Biochemist: What surface does the nanobody cover on this target, a plasmid stabilization system protein from the PVC group of bacteria?

Target sequence: MNVQLSGEAERDLLNGVAFYDGGDRHAGDHFLESLTTDLRSLSFLGGVHAMRHGYHCMSASRFPFAIYYAVDSGSIFVIAILDERRDPGWIANRLQLG

Starting nanobody: QLQLVESGGGLVQAGGSMRLSCAASRNIRLMYTGWHRQAPGKQRELVAKIYLIDIDYADSVKGRFTISRDNTKNTVYLQMNSLKVEDTAVYYCAATDAETETRYWGQGTQVTVSS

The predicted pose of the binder on its target:
């Protein structure tokens, strides 16, 4: 299946990189590398994850982030990549306002 | 400014393998990065590019070449397998800033595939 990032999901990914750049020297690089590996796995795992807030939700393998996506006609559309530690209400609003 | 330095080129027999490296002078993880090639008398053509989760290959190299990137080393790689005489070219590393669209080129490295 083809995997695509929405503009908002791309911004989420880049914001995560910036957040981890504030820490350890290579933490942003490791975040990006790990998250892109997780995202690419949706090409064969897409659709198997439980639904949260109206979207499939995959937990990132190495970081406390969740990847929210929809499946449409054999394509995967990633709509958000969010820190799991954020307020649940904020997460719900972000996913409803799209 | 950004400097790109290619290495790993040389002479190889057809059917062989070769790995090119492109070392960047600063972090390139948020740039479109990749490889182009130019054979004598031909136009420079895209070989492979990578940006975030997106990887794209020229039809002529699909299944034989693999692009990868190590962001901790600011390095882009091109693994070339099952090489053909037609792959003979100067290979250039390229990086394009995703926001400004500024493009940077390396000086190139020669790959020669002999039959």
């Amino acid at each position: 299946m083809n995997v695509q990032l929405s503009g908002e999901a791309e911004r989420d990914l880049l914001n995560g990189v910036a957040f981890y750049d504030g820490g350890d020297r290579h933490a942003g690089d490791h975040f990006l590398e790990s998250l892109t590996t997780d995202l690419r796995s949706l090409s064969f795992l897409g659709g198997v994850h439980a639904m949260r807030h109206g979207y499939h939700c995959m937990s990132a393998s190495r970081f406390p982030f969740a990847i929210y996506y929809a499946v449409d006609s054999g394509s995967i559309f990633v709509i958000a990549i969010l820190d799991e530690r954020r307020d649940p209400g904020w997460i719900a609003n972000r996913l409803q306002l799209g | 400014q950004l400097q790109l330095v290619e290495s790993g080129g040389g002479l190889v027999q057809a059917g062989g393998s070769m790995r090119l490296s492109c070392a960047a002078s600063r972090n390139i993880r948020l740039m479109y990065t990749g490889w182009h090639r130019q054979a004598p008398g031909k136009q420079r053509e895209l070989v492979a590019k990578i940006y975030l989760i997106d990887i794209d290959y020229a039809d002529s190299v699909k299944g034989r070449f693999t692009i990868s990137r190590d962001n901790t080393k600011n390095t882009v790689y091109l693994q070339m397998n099952s090489l053909k005489v037609e792959d003979t070219a100067v290979y250039y590393c390229a990086a394009t800033d995703a926001e400004t669209e500024t493009r940077y080129w390396g000086q190139g490295t020669q790959v020669t595939v002999s039959s």

Structural biologist: It covers a mostly helical face and part of a strand. In the binder's CDR1, N27 hydrogen-bonds to target D29, while R29 lies against target V17 and L32 and forms salt bridges with D21 and D29. In CDR2, Y51 hydrogen-bonds to target E10, L52 touches E10 and L13, and I53 nestles among V3, L5, T36, L39 and R40.

Numbering is sequential along each chain and follows no antibody scheme. All the structures and outcomes here are computed predictions, plausible but untested by experiment.

Biochemist: Each mutant is compared with the best design so far, the parent sequence. How does R29W with I53W look for binding?

Structural biologist: Poor; predicted binding deteriorates sharply. The mutant cannot be placed reliably on the target. Tryptophan cannot make the salt bridges of binder R29 and may be too bulky for the space around I53, but either mutation could be responsible.

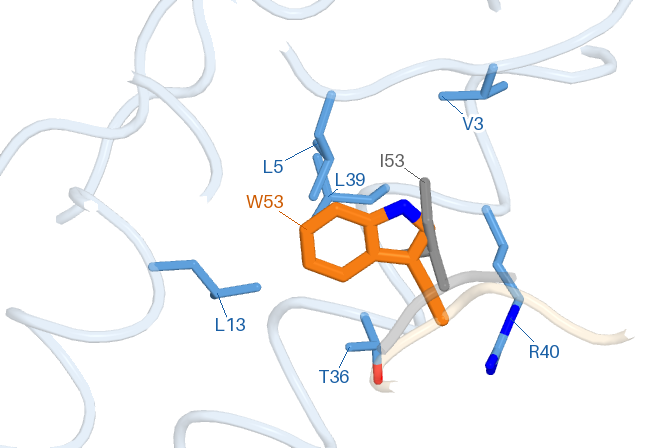
I53W laid onto the parent's pose near target V3, L5, L39 and R40, with the old side chain gray, the new one orange and target residues blue. Dashes in these pictures mark polar contacts in a single prediction; a bond that most other predictions lack is treated as absent in the text.

Biochemist: What's your best estimate for Y51S: does it strengthen, weaken or preserve binding?

Structural biologist: Weakens it greatly, by this estimate. Binder Y51 both rests against target E10 and hydrogen-bonds to it, and with serine no dependable complex emerges. Serine keeps a hydroxyl, but presumably lacks the reach and surface of the ring.

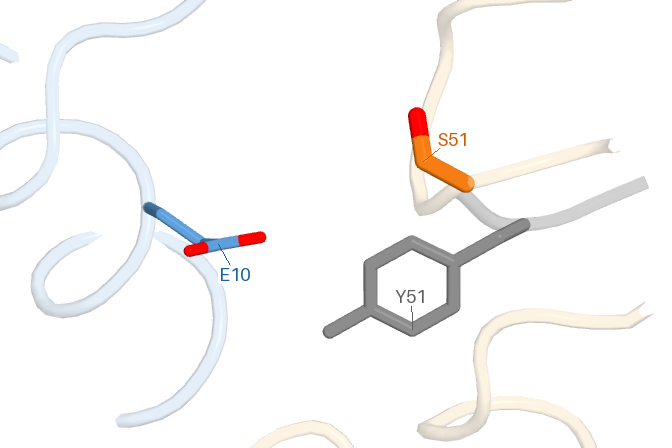
Y51S beside target E10.

Biochemist: What's the verdict on R29W with I53Y?

Structural biologist: Unfavourable, with much weaker predicted binding and no clear docking arrangement. Again the charge facing target D21 and D29 is removed, while a large ring replaces the compact I53 of the binder. The two effects cannot be separated.

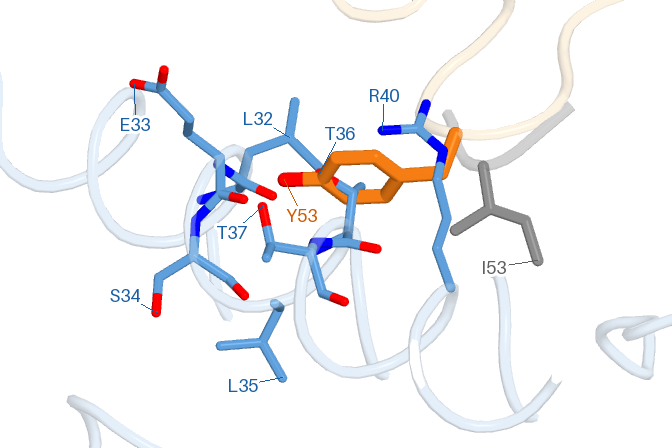
I53Y laid onto the parent's pose near target L32, T36 and R40.

Biochemist: Explain what R29K with L52Y does to binding.

Structural biologist: The pair is predicted to impair it severely, leaving the new contacts uncertain. Lysine retains the positive charge facing target D21 and D29, while tyrosine adds bulk where binder L52 meets target E10 and L13. This mutant alone cannot tell us which matters.

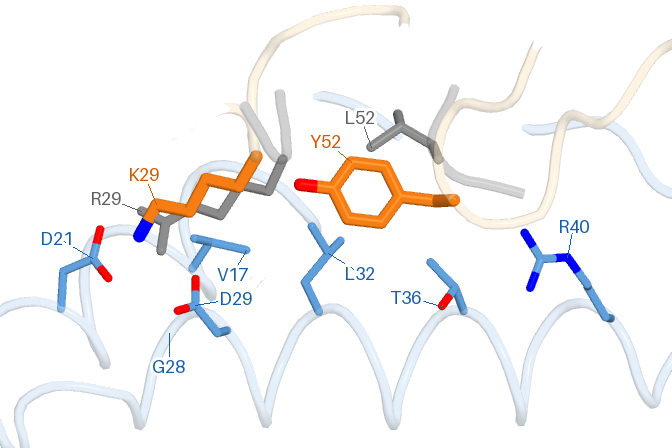
R29K and L52Y laid onto the parent's pose, with target V17, D21, D29, L32 and R40.

Biochemist: How does I50E look?

Structural biologist: Promising: modelled binding improves. Binder I50, in CDR2, only grazes target R40, whereas glutamate forms a salt bridge with it. A negative charge seems to suit that arginine better than a hydrocarbon does. I50E joins the parent sequence.

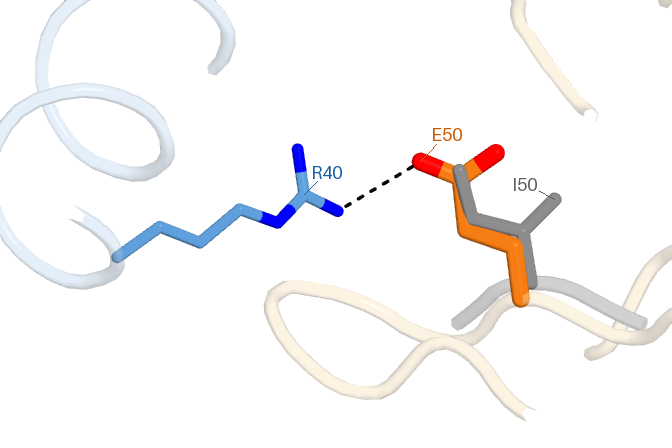
I50E beside target R40.

Biochemist: Would you estimate that L52Y alone strengthens, weakens or preserves binding?

Structural biologist: Weakens it greatly, by this estimate, and the binder has no well-defined position. Its L52 fits against target E10 and L13 and makes a backbone hydrogen bond to R40. A larger, rigid ring probably cannot fit without disturbing the loop.

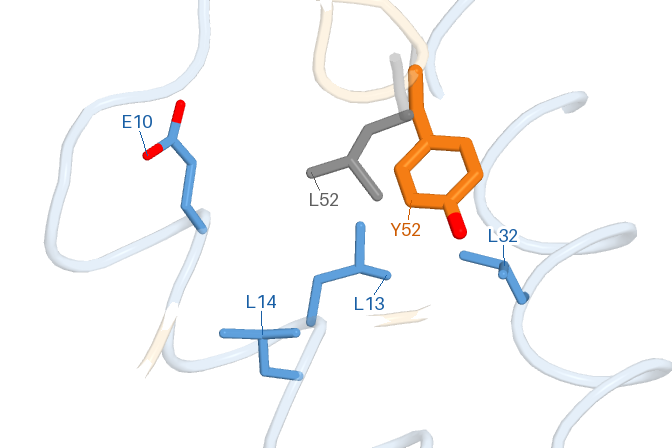
L52Y among target E10, L13, L14 and L32.

Biochemist: What's the verdict on L30I with A98K?

Structural biologist: Favourable: predicted binding improves. Binder A98, in CDR3, has no lasting contact with the target, but lysine reaches E10 and forms a salt bridge. In CDR1, isoleucine at position 30 touches target L14 more lightly than leucine does. The new charge pair is a plausible explanation, though neither mutation is examined alone. Both enter the parent sequence.

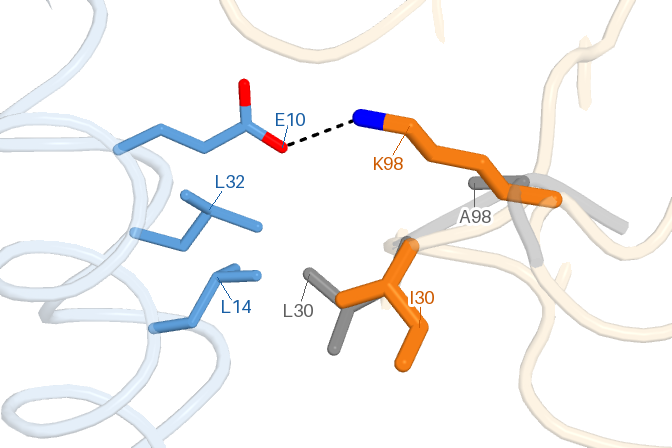
L30I and A98K with target E10, L14 and L32.

Biochemist: Explain what E50D does.

Structural biologist: It impairs binding in the prediction. The salt bridge from binder E50 to target R40 dwindles to a glancing contact. Aspartate has the same charge but is one methylene shorter, so reach appears to matter too. Glutamate stays.

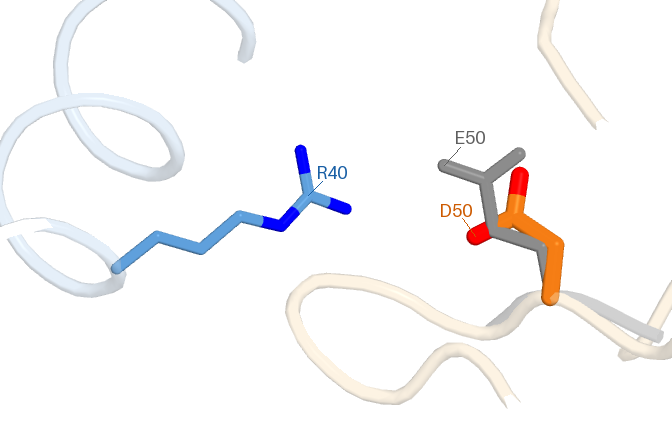
E50D beside target R40.

Biochemist: How does E50W with I53S look for binding?

Structural biologist: Poor; computed binding falls a long way. Binder W50 makes no stable contact, so the salt bridge to target R40 is gone. S53 still touches target T36 and L39 and keeps its backbone hydrogen bond to R40, but gives up the packing against V3, L5 and R40.

Elsewhere, binder L52 loses its backbone hydrogen bond to R40, although I30 settles against target L14. Both mutations remove contacts, and their shares of the damage are unknown.

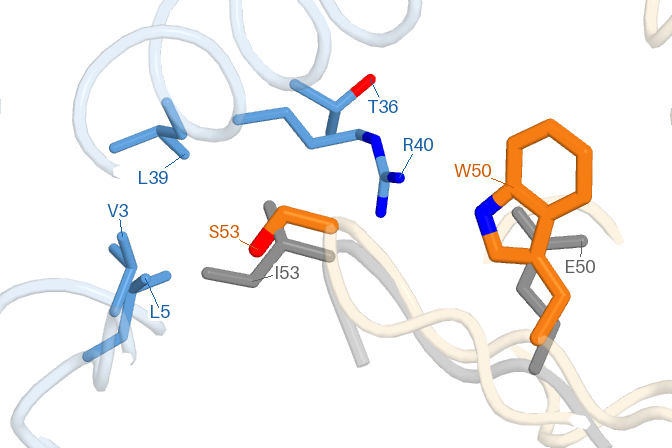
E50W and I53S with target V3, L5, T36, L39 and R40.

Biochemist: Could you give me your best estimate for R29S with I55W?

Structural biologist: Much weaker binding, by this estimate. Serine at binder position 29 only brushes target D29 and L32, and the salt bridges to D21 and D29 disappear. In CDR2, W55 leans on target R40 as I55 does. Binder I53 also loses its backbone hydrogen bond to R40, while I30 gains contact with target L14. The missing charge is a likely cost, but the tryptophan may contribute.

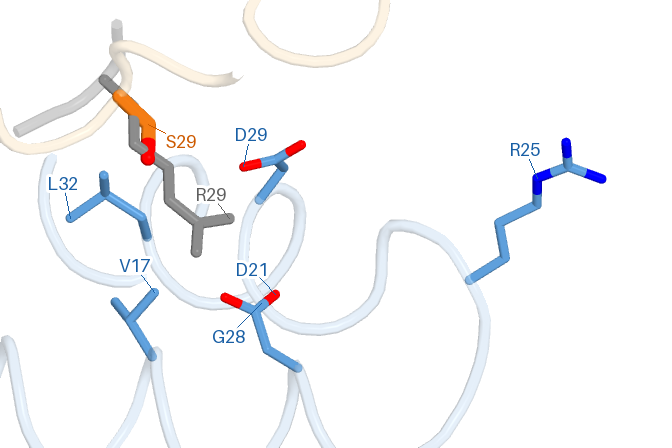
R29S near target V17, D21, D29 and L32.

Biochemist: And the verdict on Y51N with I55N?

Structural biologist: Unfavourable, with far weaker binding expected and no trustworthy placement. Small polar amides replace the ring against target E10 and the hydrocarbon against R40. Given Y51S, losing the tyrosine might be enough, but the effect of I55N is unresolved.

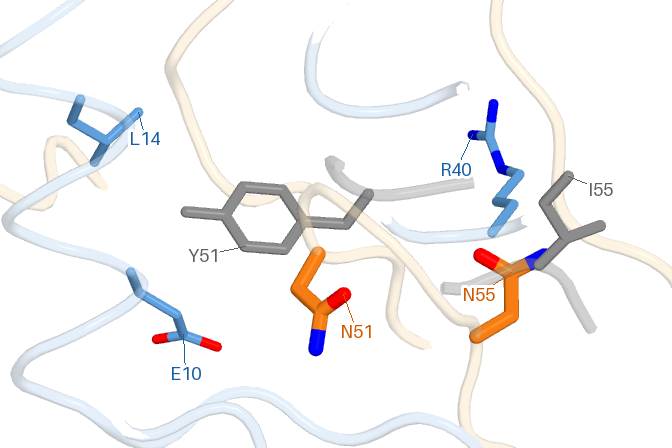
Y51N and I55N with target E10, L14 and R40.

Biochemist: Explain what R29K does on its own.

Structural biologist: It enhances predicted binding. In the current parent sequence, binder R29 pairs with target D21 and D29 and touches L32. Lysine keeps all of that and adds close contact with V17 and D29, while binder I30 comes to rest on target L14. Its slimmer tip may fit better between the acids and their hydrophobic neighbours.

R29K is carried forward. Taken with the result for L52Y alone, this points to tyrosine as the trouble in their earlier pairing.

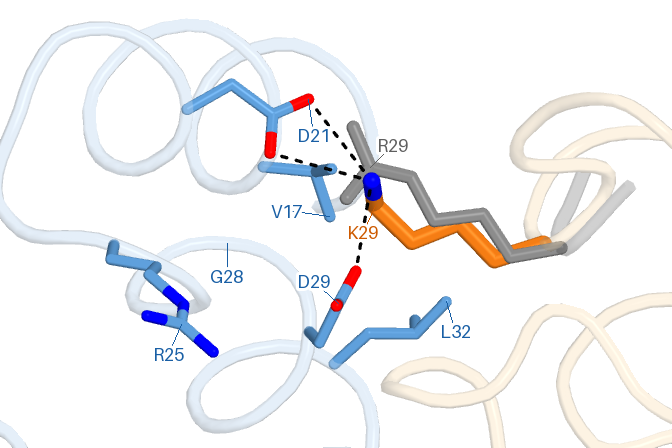
R29K among target V17, D21, D29 and L32.

Biochemist: How does K29H look?

Structural biologist: Poor; modelled binding deteriorates greatly. Histidine still touches target V17 and L32, but loses the salt bridges to D21 and D29 and the packing against D29. It is shorter than lysine and mostly uncharged at neutral pH, which suggests that hydrophobic contact is not enough here.

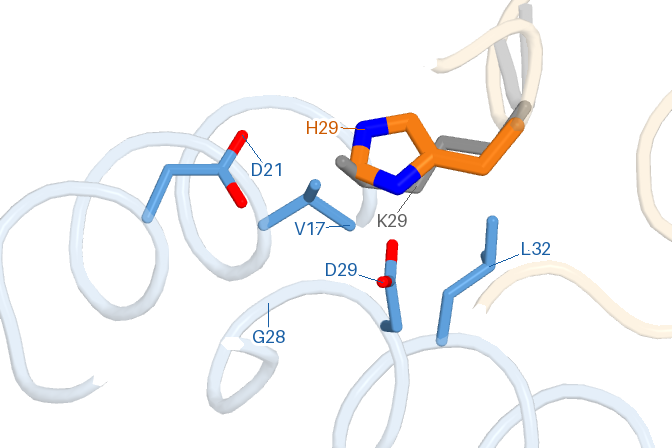
K29H among target V17, D21, D29 and L32.

Biochemist: By your estimate, does Y51K strengthen, weaken or preserve binding?

Structural biologist: Weakens it severely, as predicted here. Lysine might seem a natural partner for target E10, yet it finds no consistent contact. Binder Y32 picks up a hydrogen bond to E10, but N27 loses its hydrogen bond to target D29, K29 its packing against that residue, and E50 its salt bridge to target R40. Such scattered losses suggest that the tyrosine helps seat the whole interface.

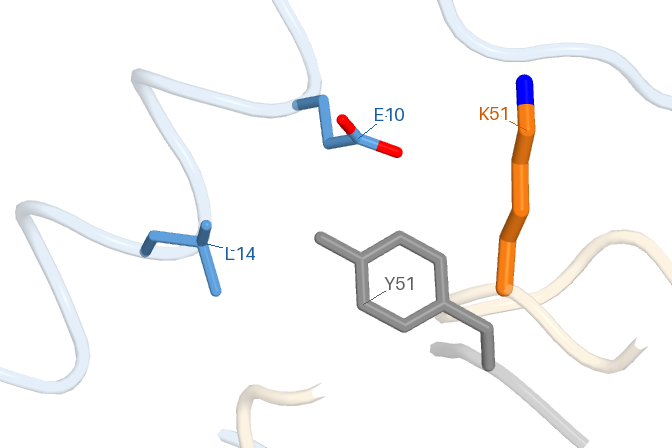
Y51K near target E10 and L14.

Biochemist: What's the verdict on I53M?

Structural biologist: Unfavourable, with weaker predicted binding. Methionine keeps the contacts with target V3, L5, T36 and L39 and the backbone hydrogen bond to R40, and trades packing against R40 for Q4. That exchange does not clearly explain the drop. Perhaps the branched, less flexible isoleucine fills the site more snugly.

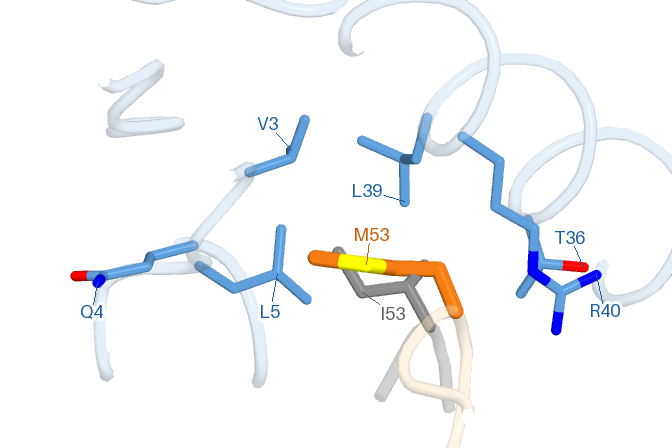
I53M among target V3, Q4, L5, T36, L39 and R40.

Biochemist: Explain what R103T does to binding.

Structural biologist: It leaves predicted binding about the same. Neither arginine nor threonine at this CDR3 position engages the target persistently. The parent sequence keeps R103.

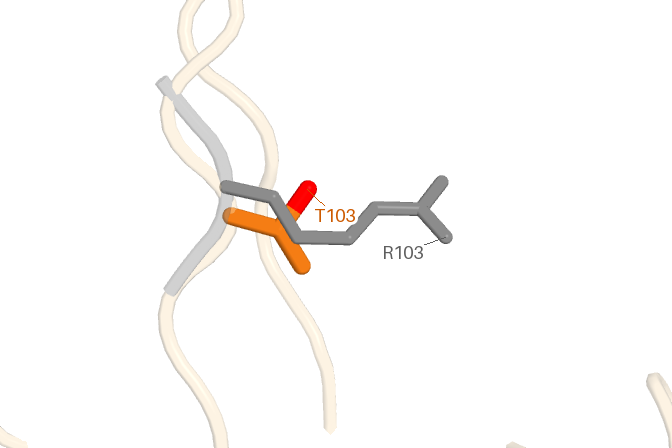
R103T, with no target residue close enough to be drawn.

Biochemist: How does Y51L look for binding?

Structural biologist: Poor; expected binding drops steeply, with no convincing complex. Leucine offers hydrophobic surface, but has neither a flat ring to lay against target E10 nor a hydroxyl to bond with it. Alongside serine and lysine, it suggests that this position benefits from having both.

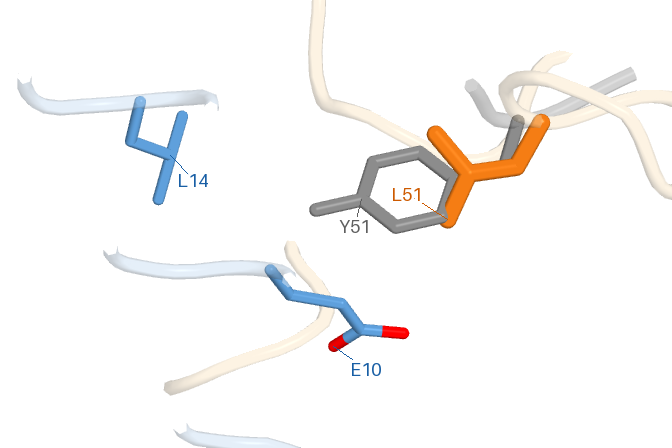
Y51L near target E10 and L14.

Biochemist: What's your best estimate for K29H with I53Y?

Structural biologist: Binding weakens greatly, by this estimate, and the binder's position is too uncertain to read contacts from. K29H alone already loses the salt bridges to target D21 and D29. Tyrosine may also crowd the site that binder I53 fills, but this pair cannot establish that.

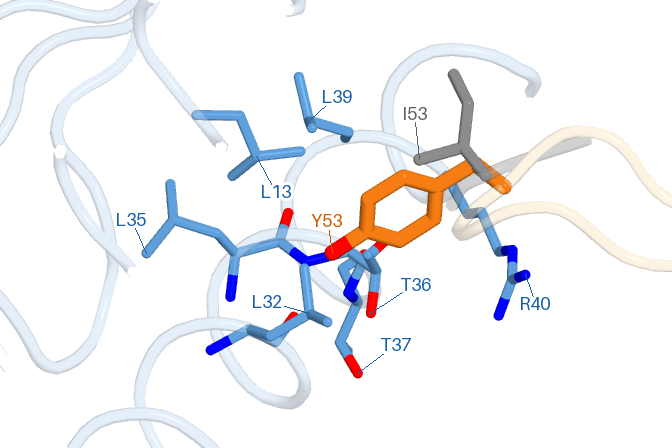
I53Y laid onto the parent's pose near target L13, T36, L39 and R40.

Biochemist: Which design comes out best overall?

Structural biologist: The one carrying R29K, L30I, I50E and A98K. It is predicted to bind far better than the starting nanobody, and its interface is modelled with confidence.

Final sequence: QLQLVESGGGLVQAGGSMRLSCAASRNIKIMYTGWHRQAPGKQRELVAKEYLIDIDYADSVKGRFTISRDNTKNTVYLQMNSLKVEDTAVYYCAATDKETETRYWGQGTQVTVSS

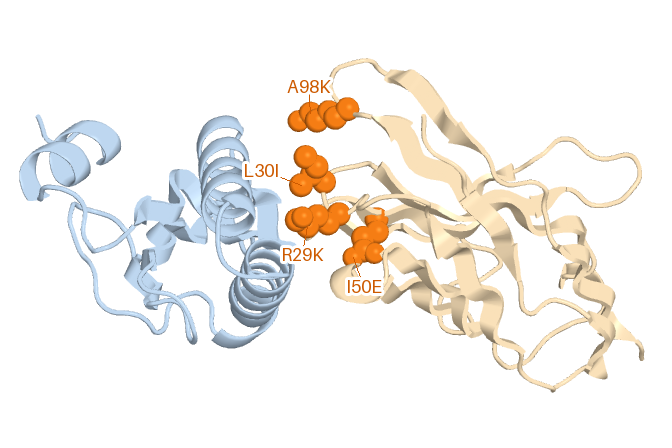
The whole final complex, with the target pale blue, the binder pale orange and the side chains that differ from the start as orange spheres.

Biochemist: So what does this target want from a binder?

Structural biologist: The predictions favour a closely fitted CDR2 with complementary charges around it. At the centre, they favour tyrosine at binder position 51 against target E10, leucine at 52 against E10, L13 and L14, and isoleucine at 53 among V3, L5, T36, L39 and R40. The backbone at 52 and 53 hydrogen-bonds to target R40.

Around that core, they favour long charged side chains: lysine, ahead of arginine, at binder position 29 for target D21 and D29, and glutamate at 50 for R40. Lysine at 98 pairs with target E10, though its benefit is seen only together with I30, which touches L14. Binder N27 and framework N71 meet target D29, framework T72 meets H26, and I55 meets R40, but their individual importance is unknown.

The predictions argue against replacing Y51, putting tyrosine at 52 or methionine at 53, shortening E50, or removing the positive charge at 29. Aromatics and serine at 53 also look risky, although they appear only alongside other mutations.